A binder at this site on ribonuclease H from Chloroflexota faces a chemically mixed surface, where greasy side chains lie among polar and charged ones across helices, strands and loops. Covering the greasy parts is favorable, but polar groups that lose their water need new partners. All structures and binding effects described here are computed, and none is measured.

Target: MFQVTLYSDGSCLGNPGPGGYAAVLDCNGRFKEITGGSDHTTNNRMELQAVIAGLQALKRRCLVTVVTDSQYVVTILNNGRAKANLELVKQLRQLTLHHDITVQHVPGHSGHEMNERCDRLANAAAKQRQQAVNPCQEVVPCAA

Starting nanobody: EVQLVESGGGLVQAGGSLRLSCVASGIIFSLSRLAWYRQPPGNERDWVATILGDDTGYADSVKGRFTVSRDNAKNTLYLQMNSLEPEDTATYYCWDQNRNIWGQGTLVTVSS

Folding the sequences together gives this model.
Amino acid sequence: MFQVTLYSDGSCLGNPGPGGYAAVLDCNGRFKEITGGSDHTTNNRMELQAVIAGLQALKRRCLVTVVTDSQYVVTILNNGRAKANLELVKQLRQLTLHHDITVQHVPGHSGHEMNERCDRLANAAAKQRQQAVNPCQEVVPCAA
Amino acid sequence: EVQLVESGGGLVQAGGSLRLSCVASGIIFSLSRLAWYRQPPGNERDWVATILGDDTGYADSVKGRFTVSRDNAKNTLYLQMNSLEPEDTATYYCWDQNRNIWGQGTLVTVSS
């Protein structure tokens, strides 16, 4: 069985506001980065989406260690009650049934190299969505 | 001490049905990620199905034929197996993933 570490982080500029997520999959030193964003979202939704995107990239049943600084994600993955984001929680839980999941909580901004990489990627994705939502001056929306 | 005990295995003809049970003591099933695995004779142990809360997942080879469920009041995990085929012949194990505890298994033999 393949062992995979899934590093994840979400970011939101304003809460709610433009957001981004990142997942980095590590399989025996081979890395795959996955990022995405949303124009109007919350930090917790981006934290969930990061793990969802990482799991969706797996093509076979794996032993997956999910590394996150989000206590919210830890609670959801350990079958805690969810009162918000029910559609994403259900999607995430469905994906986790196809793998052997272990969760590792790391403190945010703690110097953990791969988690900080995910933080930078997620923040960059959020800023990219912020620029798309609030385009600067120039005006010709259909020109480019 | 936590113990898992499977039952309900036996000999069945192809096309038949069986329901396996896994009774737990010393744990609360509603808080656990629970799974069925099977080991065909001379082969490795294969994933069959997982349940977490109300969510279920199945291996492609059993999807549509097998149903995992649980009864929290009886602290019991079930596997309903329909349309059984000879390749379903295996020892079936229940697994509490949270505690990494396995039952001793129950043998299912599907004859042609």

Numbering runs sequentially along each chain, without an antibody scheme. The starting nanobody is the initial running best.

## Mutant 1: T56I

The starting design cannot be placed reliably on the target, so binder Thr56 in CDR2 has no assignable contacts. What does isoleucine do there?

Prediction: The mutant is a better predicted binder and becomes the running best. Ile56 grazes target Leu97. Added hydrophobic surface may help, though so light a contact explains little.

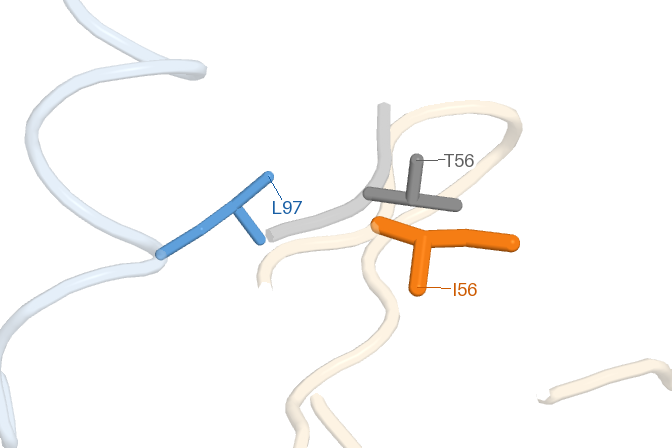
T56I near target Leu97, with the old side chain gray, the new one orange and target residues blue. Throughout, dashed lines are the polar contacts of just the one model drawn; the discussion ignores those that don't recur across predictions.

## Mutant 2: S32Q

Binder Ser32 in CDR1 brushes target Asn79. How does the longer glutamine fare?

Prediction: Computed binding is essentially unchanged, and the running best stays. Gln32 finds no lasting partner, and binder Leu31 loses its backbone hydrogen bond to target Asn79, apparently at little cost.

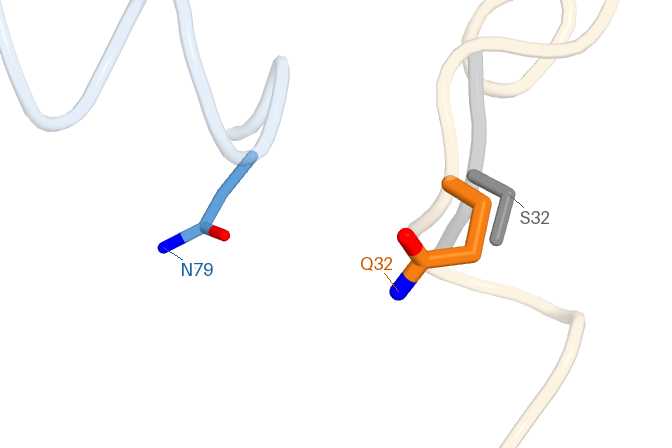
S32Q with target Asn79.

## Mutant 3: R33N

Binder Arg33 in CDR1 hydrogen-bonds to target Thr96 and the backbone of target Leu77. What happens with asparagine, another hydrogen-bond donor?

Prediction: Computed binding goes down sharply, and the mutation is dropped. No reliable pose emerges. Asparagine probably lacks the reach to bridge both partners.

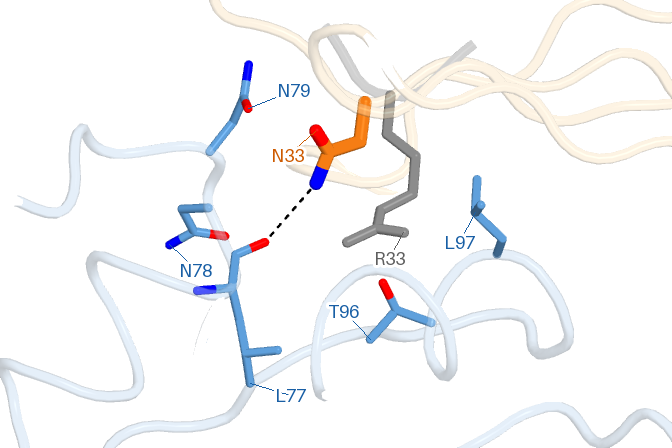
R33N with target Leu77, Asn79 and Thr96.

## Mutant 4: R33S, G57R, N98R

Binder Arg33 bonds to target Leu77 and Thr96, while binder Gly57 (CDR2) and Asn98 (CDR3) skim target Leu97 and Asn78, respectively. What follows from removing one arginine and adding two elsewhere?

Prediction: This mutant is far inferior by the score and is discarded. Its placement is uncertain. Losing Arg33 could suffice as an explanation, but the mutations are not separated.

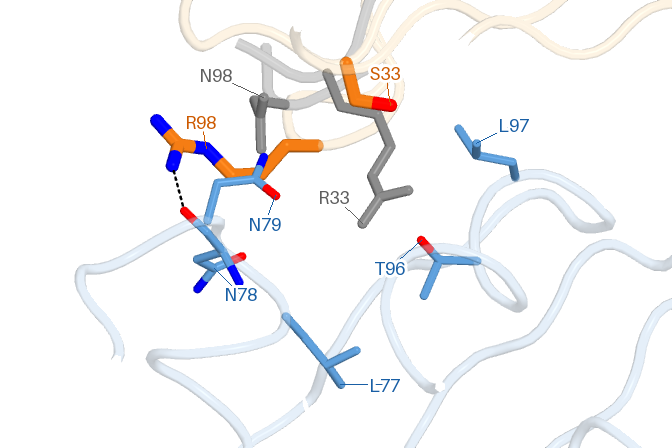
R33S and N98R with target Leu77, Asn78 and Thr96.

## Mutant 5: S30P, L52I

Binder Ser30 in CDR1 lightly touches target Asn79, and binder Leu52 in CDR2 rests against target Asn79 and Arg93. What do proline and isoleucine bring?

Prediction: Computed binding goes up, making this the running best. Pro30 has no persistent contact, while Ile52 lies against target Leu97. That hydrophobic pairing may help, as might a stiffer CDR1.

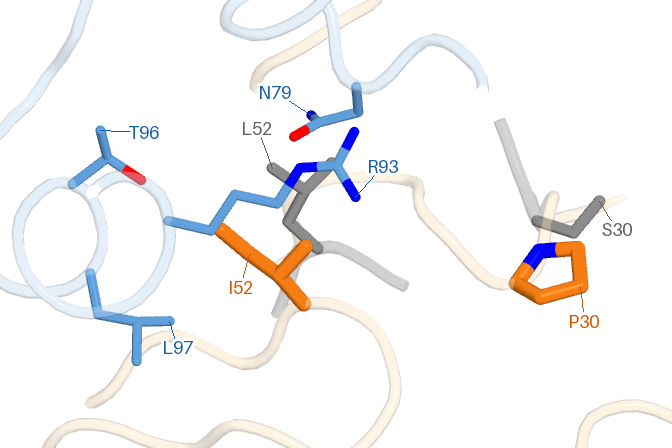
S30P and L52I with target Asn79, Arg93 and Leu97.

## Mutant 6: I52L

Binder Ile52 rests on target Leu97. What if leucine returns while binder Pro30 stays?

Prediction: The result is a poorer predicted binder, so Ile52 remains. Leu52 again meets target Asn79 and Arg93. In this background isoleucine is preferred, plausibly because it finds the greasier partner.

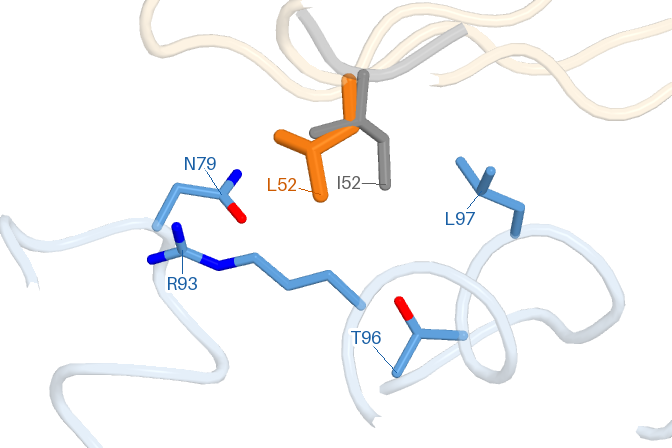
I52L with target Asn79, Arg93 and Leu97.

## Mutant 7: L31D, I56T, Q97I

Binder Leu31 (CDR1) hydrogen-bonds through its backbone to target Asn79, and binder Ile56 grazes target Leu97. In CDR3, binder Gln97 bonds to the backbone of target Ile101. How does this reshuffling of polarity play out?

Prediction: The mutant is superior by the score and takes over as the running best. Asp31 brushes target Asn78 and Asn79, Thr56 still grazes target Leu97, and Ile97 packs against target Asp100. Binder Arg33 regains its bond to the target Leu77 backbone, while binder Ile52 and Trp95 pick up target Asn79 and Met1, respectively. The combination may seat the nanobody better, but this comparison credits no single mutation.

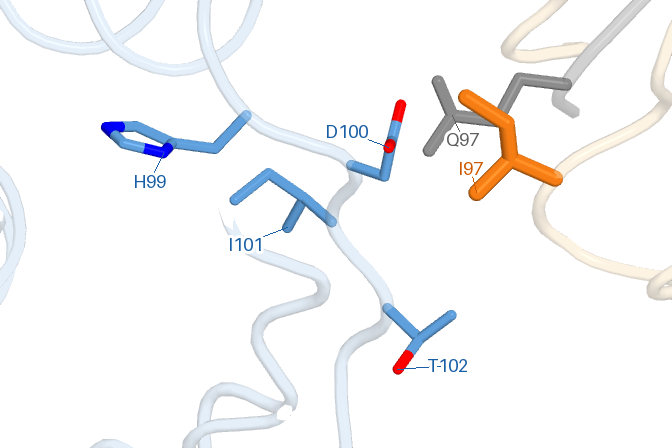
Q97I with target Asp100, Ile101 and Thr102.

## Mutant 8: I97Q

Binder Ile97 leans on target Asp100. What does restoring glutamine alone do?

Prediction: Computed binding goes down steeply, so Ile97 is kept. Gln97 bonds to the target Ile101 backbone, and the pose shifts. Binder Asp31 gains packing and a salt bridge with target Arg81, and binder Thr50 meets target Leu97. However, binder Tyr37 leaves target Met1, Thr50 loses its hydrogen bond to target Arg61, and Ile52 leaves target Asn79. Isoleucine seems to support a better overall fit.

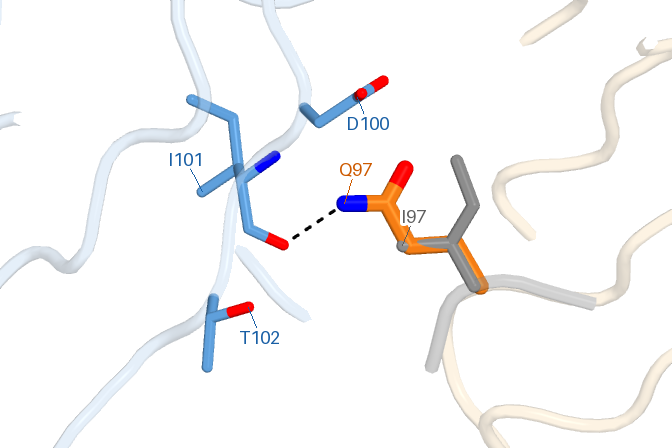
I97Q with target Asp100, Ile101 and Thr102.

## Mutant 9: R33N

Binder Arg33 now contacts target Ile101 besides bonding to target Leu77 and Thr96. How does asparagine fare in this setting?

Prediction: It makes a much poorer predicted binder and is rejected. Again no dependable pose appears, suggesting that the intervening mutations cannot replace arginine's long reach.

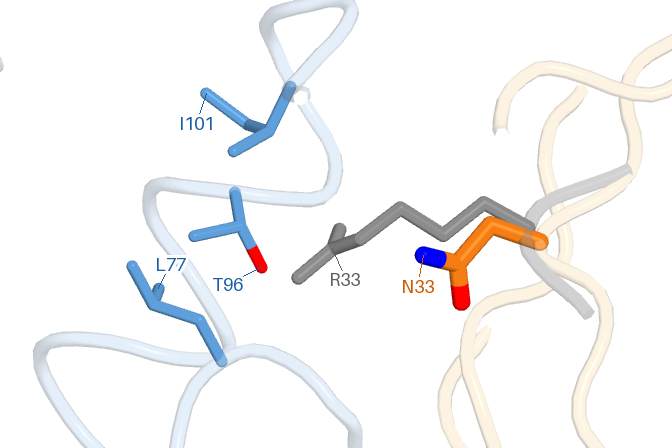
R33N with target Leu77, Thr96 and Ile101.

## Mutant 10: G53D

Binder Gly53 in CDR2 just reaches target Asn79. What is the effect of an acidic side chain?

Prediction: By the score the mutant is greatly inferior, and glycine stays. The complex cannot be modelled with confidence. Aspartate might crowd the target or strain a turn that needs glycine, but the contacts cannot settle this.

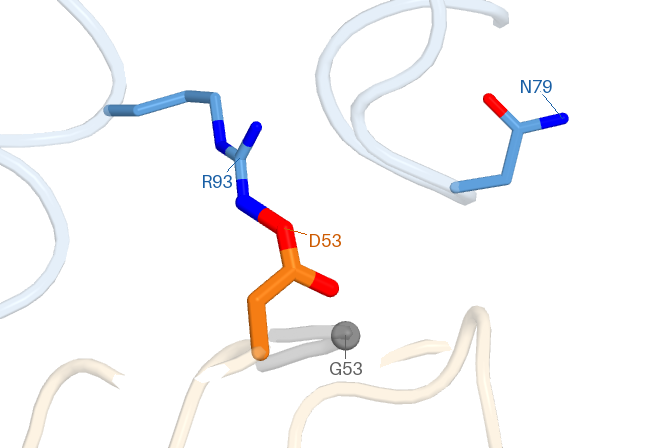
G53D with target Asn79 and Arg93.

## Mutant 11: R33I, I52V

Binder Arg33 engages target Leu77, Thr96 and Ile101, while binder Ile52 lies against target Asn79 and Leu97. How do two smaller hydrophobic residues compare?

Prediction: Computed binding goes far down, and neither mutation is kept. No trustworthy pose remains. Isoleucine cannot make arginine's side-chain hydrogen bonds, a likely cause, while valine's share is unknown.

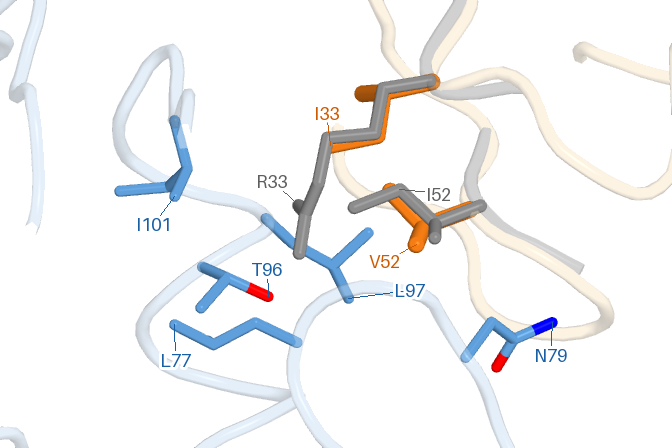
R33I and I52V with target Leu77, Thr96 and Leu97.

## Mutant 12: Y58F

Binder Tyr58 in CDR2 has no consistent target contact. Does its hydroxyl matter?

Prediction: The mutant is about level by the score, leaving the running best unchanged. Phe58 only skims target His98, so the hydroxyl appears dispensable.

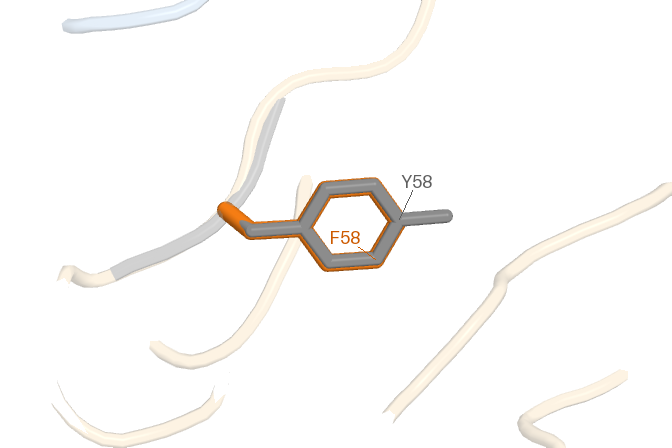
Y58F, with no target residue near enough to draw.

## Mutant 13: I52L

Binder Ile52 contacts target Asn79 and Leu97. What does leucine do now that binder Asp31, Thr56 and Ile97 are present?

Prediction: This time it gives a better predicted binder, the new running best. Leu52 lightly touches target Leu77 and Leu97, and binder Thr50 settles against target Leu97. The reversal from mutant 6 suggests that the preferred shape depends on the rest of the interface.

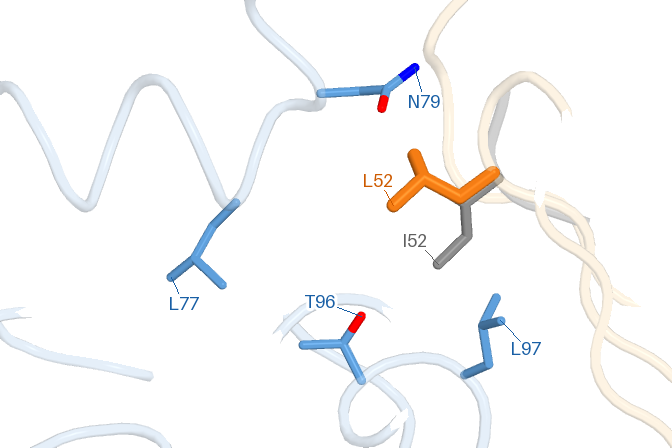
I52L with target Leu77, Asn79 and Leu97.

## Mutant 14: I97Q

Binder Ile97 still sits against target Asp100. How does glutamine compare with binder Leu52 in place?

Prediction: The mutant is markedly inferior by the score and is set aside. Gln97 again bonds to the target Ile101 backbone, while binder Trp95 loses target Met1. That hydrogen bond seems a poor trade for the packing isoleucine supports.

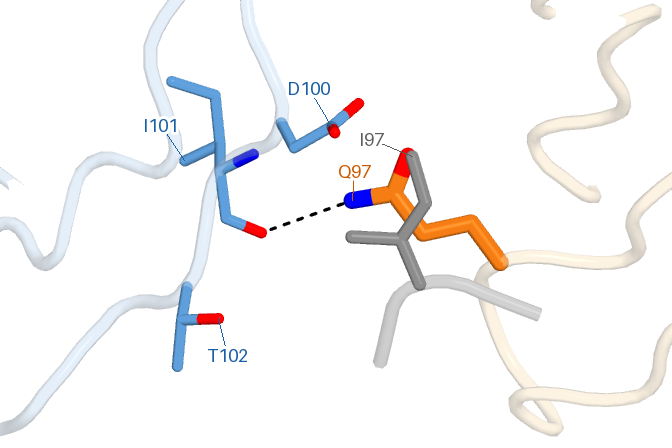
I97Q with target Asp100 and Ile101.

## Mutant 15: L52H

Binder Leu52 grazes target Leu77 and Leu97. What does a polar ring do here?

Prediction: Computed binding goes down heavily, so leucine stays. His52 hydrogen-bonds to target Thr96 and makes a backbone hydrogen bond with target Arg93. Meanwhile binder Arg33 loses its bond to target Thr96, and binder Tyr37 its bond to target Arg61. Histidine probably competes with Arg33 for the threonine.

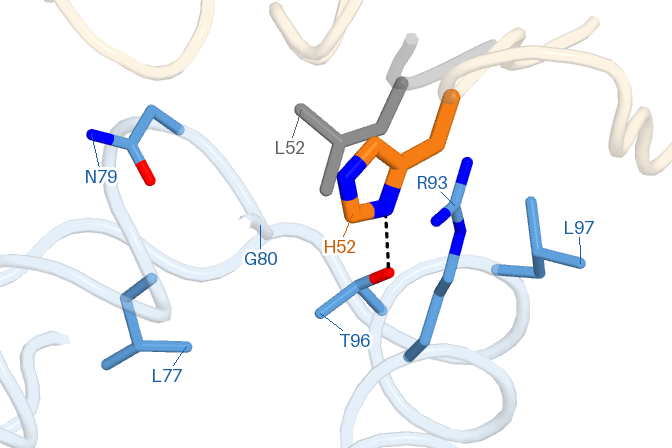
L52H with target Leu77, Arg93 and Thr96.

## What this target wants

The overall best is mutant 13, which differs from the start by S30P, L31D and Q97I. It is a far better predicted binder, with an interface modelled at moderate confidence.

Final nanobody: EVQLVESGGGLVQAGGSLRLSCVASGIIFPDSRLAWYRQPPGNERDWVATILGDDTGYADSVKGRFTVSRDNAKNTLYLQMNSLEPEDTATYYCWDINRNIWGQGTLVTVSS

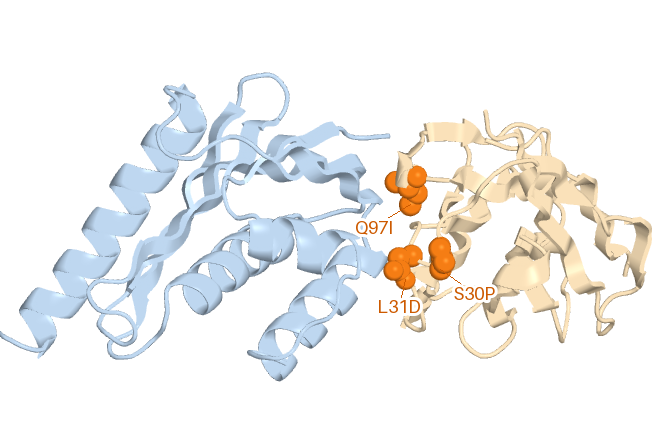
The final complex, with the target pale blue, the binder pale orange and side chains that differ from the start as orange spheres.

The predictions favor a long hydrogen-bond donor, arginine, at binder position 33, bridging target Thr96 and the Leu77 backbone while lying against Ile101. They favor hydrophobic isoleucine at binder position 97, against target Asp100, beside binder Trp95 on target Met1 and Asp100. Binder position 52 suits leucine or isoleucine, depending on context, and position 53 favors glycine over aspartate.

Other modelled contacts are not tested individually. Binder Tyr37 hydrogen-bonds to target Arg61 and Asp100, and binder Trp47 covers target Arg61 and His98. Binder Thr50 bonds to target Arg61 and joins binder Asp55 against target Leu97, while binder Asp31 rests on target Asn79.

The predictions argue against shortening binder Arg33, and against polar residues such as the binder's His52 or Gln97, whose hydrogen bonds come at the expense of existing contacts.